The target was a Trm112 family protein from Ectothiorhodospiraceae.

Target sequence: MDVDPKLLEILVCPLTTVSVRALDEARLLRLNRAIARRELRYHDGSVVEVPLDEALTTTDGRIVYRIDDGIPIMLIERAIPTEYMDNWW

Starting binder: SIKEEILKLKLEIAEILKKDDDSPETKKKIREIKEKIYELRKKIDPSESYASFLINYAYEAINLSKESLIKIFEELAKNFPEIVKEPLNVLKSQ

Computed backbone of the complex, before any changes:
């Protein structure tokens, strides 16, 4: 994880204001498999096409934000809802 | 460009993941591609990417308290003081 842990302590989801934490490797793999099958969409409705290097999730597990090249992409339209992932949280 | 090559490598991982293959050979191949991505990422200047992150997050979090935005900028200033200096001064002066 390239993101500073102290930054993670103060970041919140811009959509829900819930705190964020690093997404675990097992769940990241599940998301990336869903991405490969074109089964995951951003908040704006577009298909997620590129696998995630790393990710943040809200502490309630409902939303994921990708981290590209060590930088979180915390835009509301690029939020990735997890509501369709089975047995997710 | 370096970012284009990184994207190409990420899409190779997506193709491998479509096969749903947990074999050690497949895991090794994915690891090798991730190592190539990591080495390419080292060549990218992170200062512009962090500036973009700060600007975009500030706009997205406009409904958050100014104090929260100041804390975020102060934490990033520890590693990127010149990038956050002016935005932070503006936030504190409001």
């Amino acid at each position: 994880m390239d993101v500073d842990p102290k930054l993670l302590e103060i970041l919140v989801c811009p959509l829900t204001t819930v705190s964020v934490r690093a997404l675990d490797e097992a769940r990241l793999l599940r998301l990336n498999r869903a991405i490969a099958r074109r089964e995951l969409r951003y908040h704006d409705g577009s298909v997620v096409e590129v696998p995630l290097d790393e990710a943040l999730t809200t502490t309630d597990g409902r939303i994921v934000y990708r981290i590209d090249d060590g930088i979180p992409i915390m835009l509301i339209e690029r939020a990735i809802p997890t509501e369709y992932m089975d047995n997710w949280w | 460009s370096i970012k284009e090559e990184i994207l190409k490598l990420k899409l190779e991982i997506a193709e491998i993941l479509k096969k749903d293959d947990d074999s050690p050979e497949t895991k090794k191949k994915i690891r090798e591609i991730k190592e190539k991505i990591y080495e390419l990422r080292k060549k990218i200047d992170p200062s512009e990417s962090y500036a973009s992150f700060l600007i975009n997050y500030a706009y997205e979090a406009i409904n958050l308290s100014k104090e929260s935005l100041i804390k975020i900028f102060e934490e990033l200033a520890k590693n990127f003081p010149e990038i956050v200096k002016e935005p932070l001064n503006v936030l504190k002066s409001q």

All structures and binding changes below came from a model's predictions of each variant's interface, and none was measured.

### Variant 1: I55S

I55S was predicted to be tolerated, with no real change in binding. Neither isoleucine nor serine at this position in binder helix 3 kept a steady hold on the target, which may be why the swap mattered so little. Binder E75 picked up a contact with target I10, but the starting design remained the current lead.

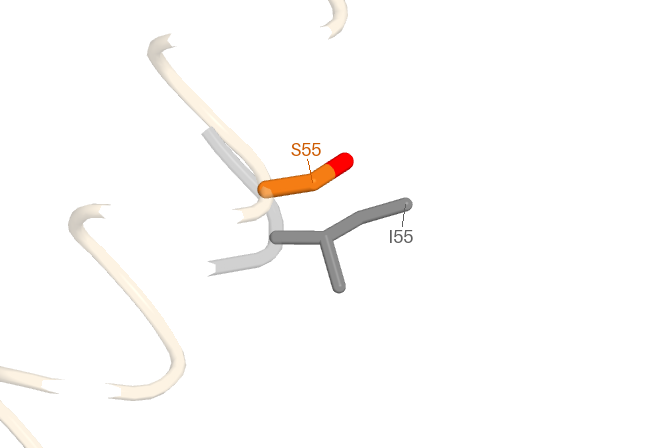
I55S, with the old side chain in gray and the new one in orange; target residues, blue in these close-ups, are too distant to appear. Each close-up shows one of several predicted models, with close polar atoms joined by dashes; the text follows the consensus of the predictions, so the two can differ.

### Variant 2: A14V

A14V made the binder less likely to bind, by the model. The alanine, in binder helix 1, had rested against target P51, and with valine no reliable complex emerged. A branched side chain may have been too bulky for such a close approach.

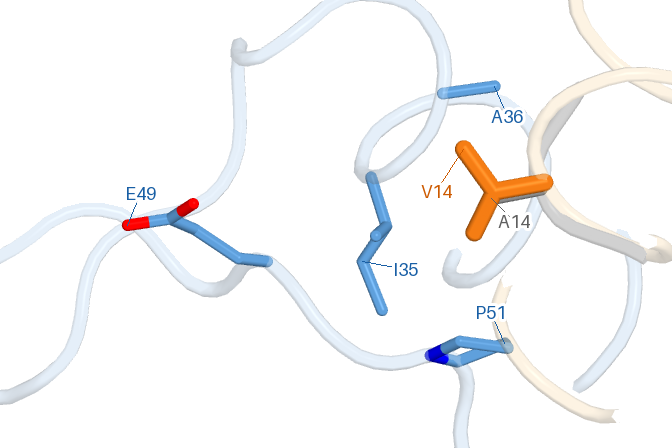
A14V with target I35, A36, E49 and P51.

### Variant 3: L17K

L17K was predicted to impair binding. The leucine in binder helix 1 had leaned on target N32 and R33, whereas the lysine variant could not be placed with confidence. Putting a positive charge beside an arginine, while giving up a nonpolar contact, was a plausible cause.

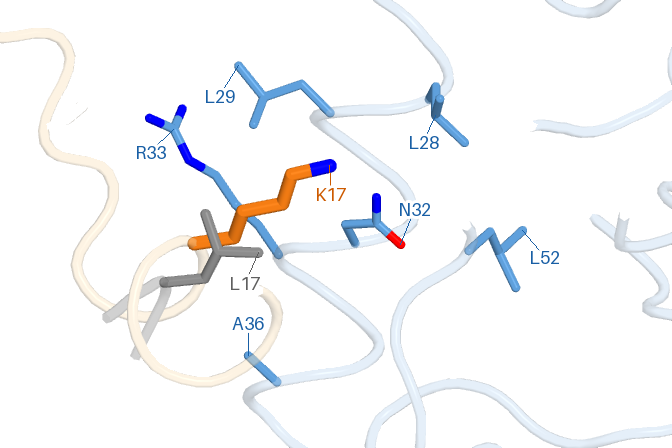
L17K laid onto the earlier pose, with target residues including N32 and R33.

### Variant 4: Y38F, N63K and S65N

Together, Y38F, N63K and S65N were expected to enhance affinity. Binder positions 38 in helix 2 and 63 in helix 3 had no steady target contact before or after, while the new loop residue N65 only grazed target I10.

More changed elsewhere. Binder F53 extended its contacts to target V3 and L7, and binder L64 reached target T17. Meanwhile, binder E60 lost its hydrogen bond to the backbone of target I76, and binder L76 left target L7. Better burial of F53 may have outweighed those losses, though no single swap could be credited. All three were carried forward in the current lead.

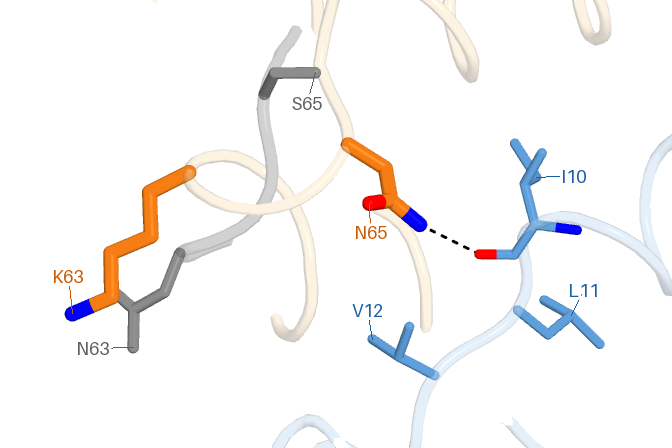
S65N and N63K, with the old binder laid onto the new pose, beside target I10, L11 and V12.

### Variant 5: F53M, Y57R and N65D

The combination of F53M, Y57R and N65D was predicted to be highly damaging, and the model found no convincing pose. In helix 3, binder F53 had covered target V3, L7, L11, I71, P72 and M74. Binder Y57 had touched target L11 and M74 and hydrogen-bonded to the backbone of V12. Replacing both rings, one with a charged group, probably suited this greasy surface poorly. The share due to N65D, at the edge by target I10, could not be separated.

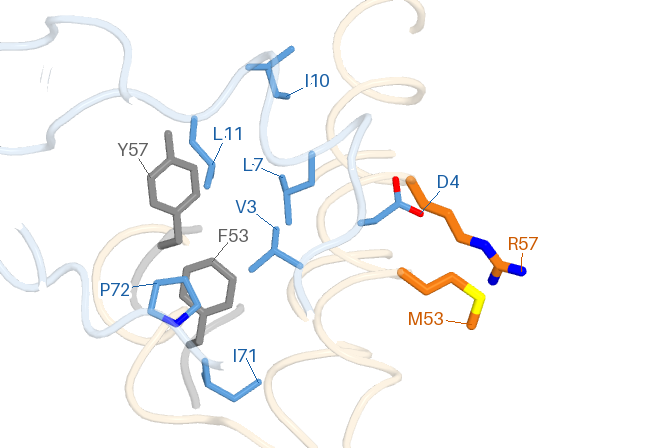
F53M and Y57R laid onto the earlier pose, with target residues including V3, L11, I71 and P72.

### Variant 6: L11T, R41L and K42S

With L11T, R41L and K42S, the binder was far less likely to bind, by the model, and had no dependable placement. Binder R41 in helix 2 had formed salt bridges with target D2 and E54 and lain against D69. Leucine could not pair with those acids, making R41L the natural suspect. However, binder L11 in helix 1 had brushed target E49 and V50, and either its swap or that of the noncontacting K42 could also have contributed.

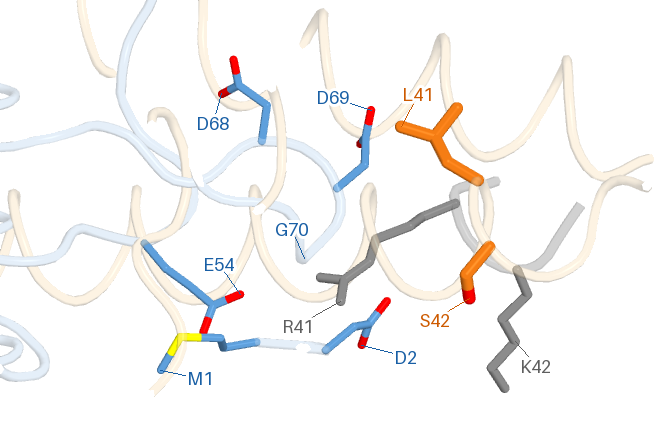
R41L and K42S laid onto the earlier pose, with target residues including D2, E54 and D69.

### Variant 7: L64I

L64I was predicted to improve binding. In the binder loop after helix 3, leucine had touched target T17, and isoleucine kept that contact while adding target V12. The side chain stayed nonpolar and the same size, so branching closer to the backbone seemed to give a better fit. This variant became the current lead.

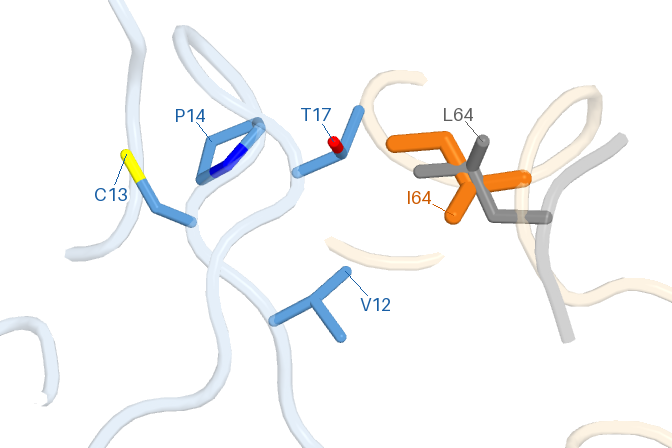
L64I with target V12, C13, P14 and T17.

### Variant 8: F80E

F80E was predicted to be tolerated, leaving binding about level. The phenylalanine, in a binder loop, had touched target M1, whereas glutamate made no lasting contact. Binder Y50 let go of M1 too, so contacts with the very start of the target chain appeared dispensable. The swap was not kept.

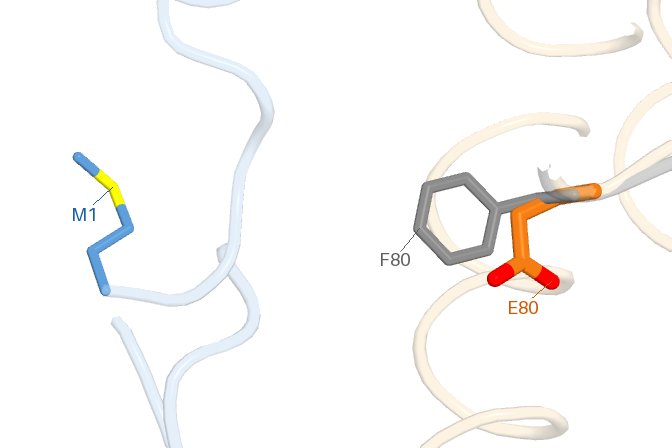
F80E beside target M1.

### Variant 9: K10L

K10L was predicted to be advantageous. The lysine in binder helix 1 had touched target V50 and formed salt bridges with D53 and D68, while leucine made no steady target contact.

The binder also shifted. Its helix 1 residues L7, A14 and L17 came away from target V50, P51 and N32, respectively. In exchange, binder R41 formed a salt bridge with target E77, and binder P46 settled against target I73 and L75. The benefit thus seemed to come from the new arrangement, perhaps because the lysine no longer tethered helix 1. K10L joined the current lead.

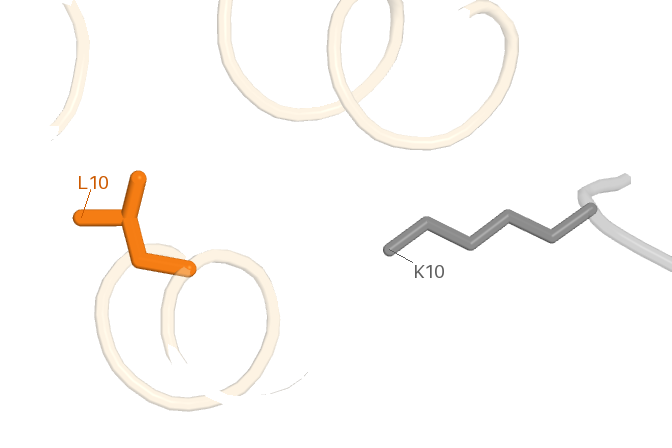
K10L, with the old binder laid onto the new pose and no target residue near enough to draw.

### Variant 10: Y50R, F53R and S68G

Y50R, F53R and S68G together were expected to reduce affinity sharply, and no trustworthy complex was found. In helix 3, binder Y50 had lain against target D2 and V3, and binder F53 against target V3, P72 and M74. Binder S68 in helix 4 had touched target I10. Arginines probably fitted badly on this largely nonpolar patch, and glycine may have loosened helix 4, but the effects could not be told apart.

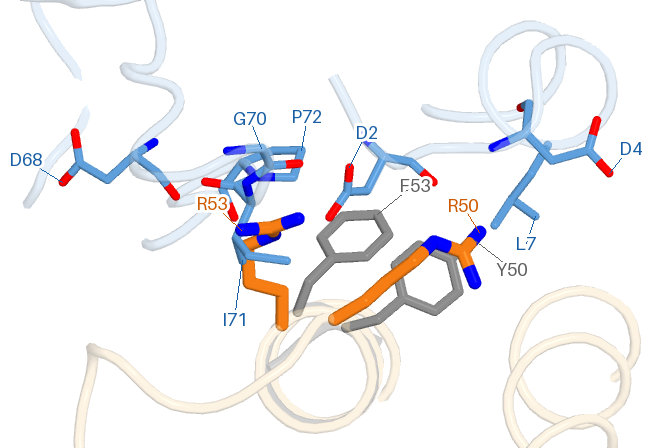
F53R and Y50R laid onto the earlier pose, with target residues including D2, L7, I71 and P72.

### Variant 11: F53L

F53L alone was predicted to impair binding severely. Where binder F53 had spanned target V3, P72 and M74, leucine left the model unsure how the proteins would meet. Because leucine is also hydrophobic, the result suggested that this site needed the size or flat shape of the ring. That reading also fitted the earlier variants carrying methionine or arginine here.

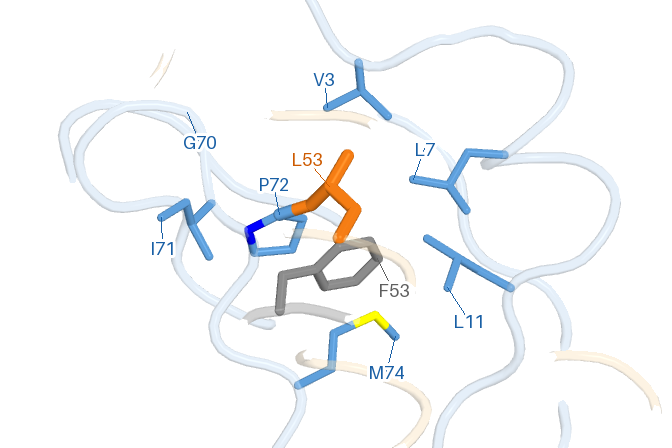
F53L with target residues including V3, L11, P72 and M74.

### Variant 12: D22V

D22V was predicted to be very damaging and yielded no credible pose. This binder loop residue had formed a salt bridge with target R33 in the starting design, but had no steady target contact in the current lead. The contacts therefore did not explain the drop, though valine may have disfavored the loop's shape.

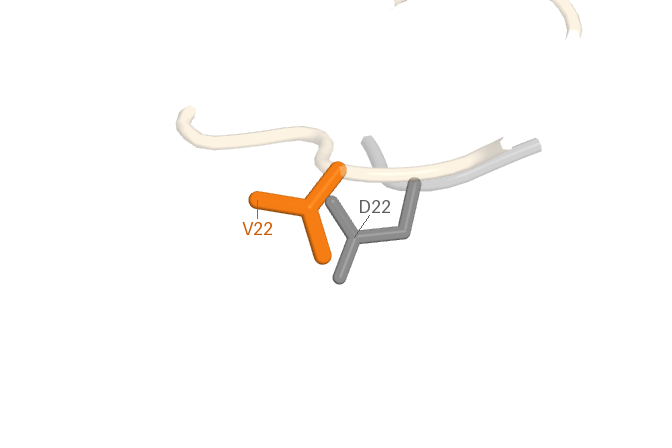
D22V laid onto the earlier pose, with no target residue in range.

### Variant 13: D22V, A58K and N79D

Combining D22V with A58K and N79D left the binder much less likely to bind, by the model, with its placement unresolved. None of these binder positions, in a loop, helix 3 and helix 4, had held a steady target contact. D22V had already caused a large predicted loss alone, so all that could be said of the other swaps was that they did not rescue it.

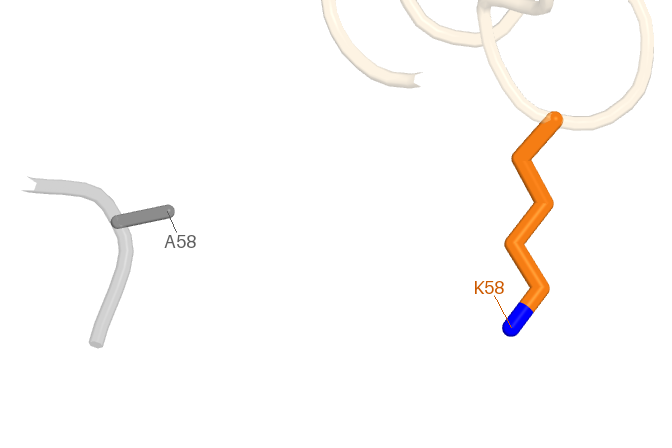
A58K laid onto the earlier pose, with no target residue close by.

### Variant 14: F80Y

F80Y was expected to reduce affinity greatly. Binder F80 no longer had a steady target contact in the current lead, and the tyrosine added a hydrogen bond to target D4. But the pose moved: binder L7 returned to target V50, and binder L10 met target P51 and D53. Binder R41 lost target E77, and binder P46 lost target I73 and L75. The new hydrogen bond apparently could not make up for the contacts given up.

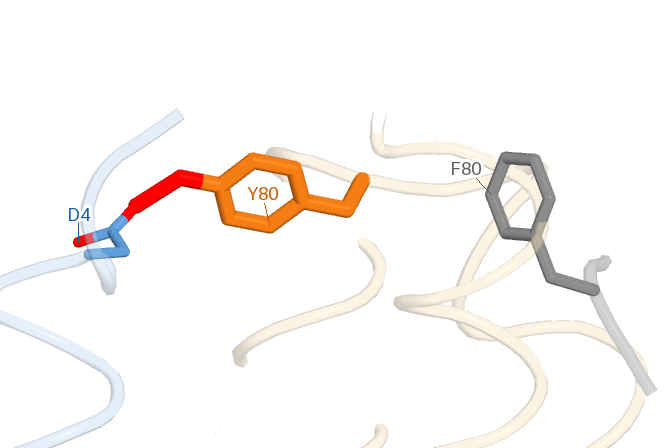
F80Y and target D4, with the old binder laid onto the new pose.

### Variant 15: S52I

The model made the S52I variant far less likely to bind and could not settle on a pose. Binder S52 had no steady target contact, so no lost interaction accounted for this. A bulky, branched neighbor for F53 in helix 3 may have crowded the interface or the binder itself.

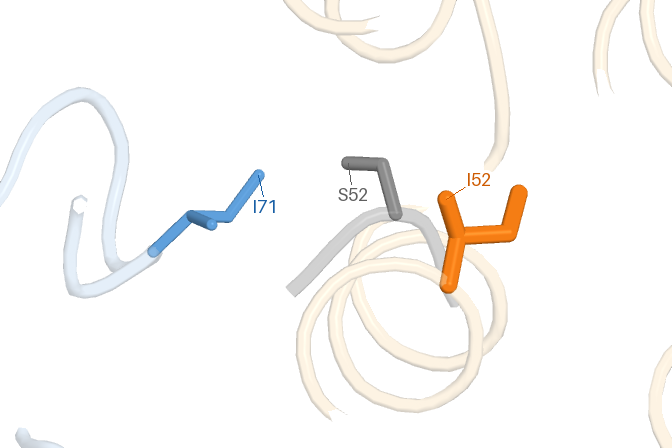
S52I near target I71.

### Variant 16: Y59R

Y59R was predicted to impair binding heavily. Neither side chain at this helix 3 position touched the target steadily, yet the binder shifted. Binder K3 met target D69 and binder L10 met target P51 and D53, while the contacts of binder R41 with target E77 and binder P46 with target I73 and L75 disappeared. As with F80Y, the drop came with helix 1 returning to the target. Why arginine prompted this was unclear.

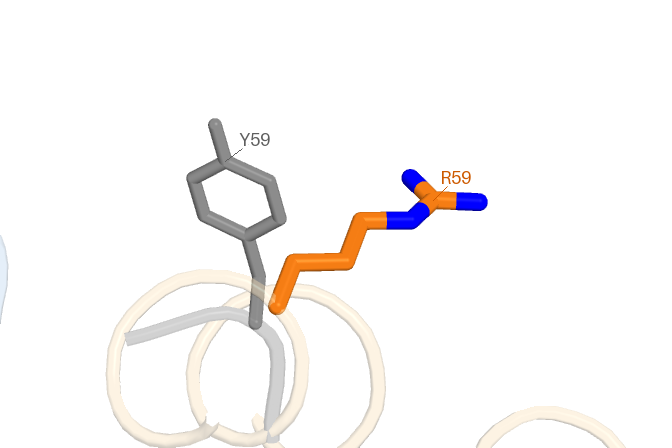
Y59R, with no target residue near enough to be shown.

### The final design

The best design was variant 9, carrying K10L, Y38F, N63K, L64I and S65N. By the model, it was far more likely to bind than the starting design, and its interface was confidently predicted.

Final binder: SIKEEILKLLLEIAEILKKDDDSPETKKKIREIKEKIFELRKKIDPSESYASFLINYAYEAIKINKESLIKIFEELAKNFPEIVKEPLNVLKSQ

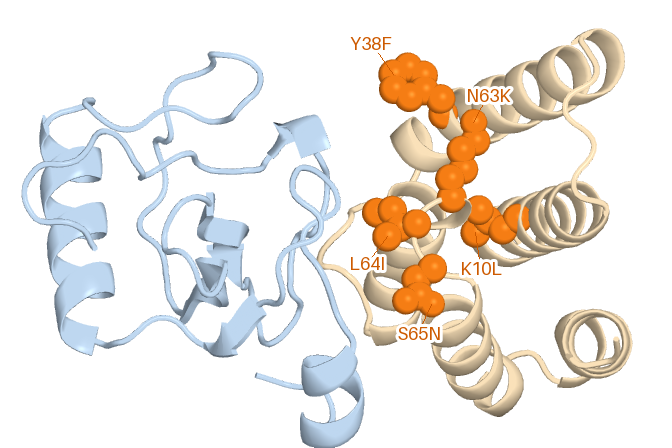
The whole final complex, with the target in pale blue, the binder in pale orange and the changed side chains as orange spheres.

The predictions favored an aromatic face on binder helix 3: Y50 against target D2 and V3, F53 over target V3, P72 and M74, and Y57 on target L11 and M74. The evidence was most direct for F53, as Y50 and Y57 were changed only in combinations. Binder Y57 and E60 also hydrogen-bonded to the target backbone at V12 and I76, respectively.

Around that core, the model favored isoleucine at binder position 64, finally lying by target P14 and T17, and leucine over lysine at position 10. The preferred pose paired a positive side chain, binder R41, with target E77 and set binder P46 against target I73 and L75. Binder helix 4 covered target L7 and I10.

The predictions argued against shrinking F53, putting charges on the aromatic face, or adopting swaps that drew helix 1 back onto the target. They also cautioned against treating noncontacting positions as free to change, since D22V, S52I and Y59R each brought a large predicted loss.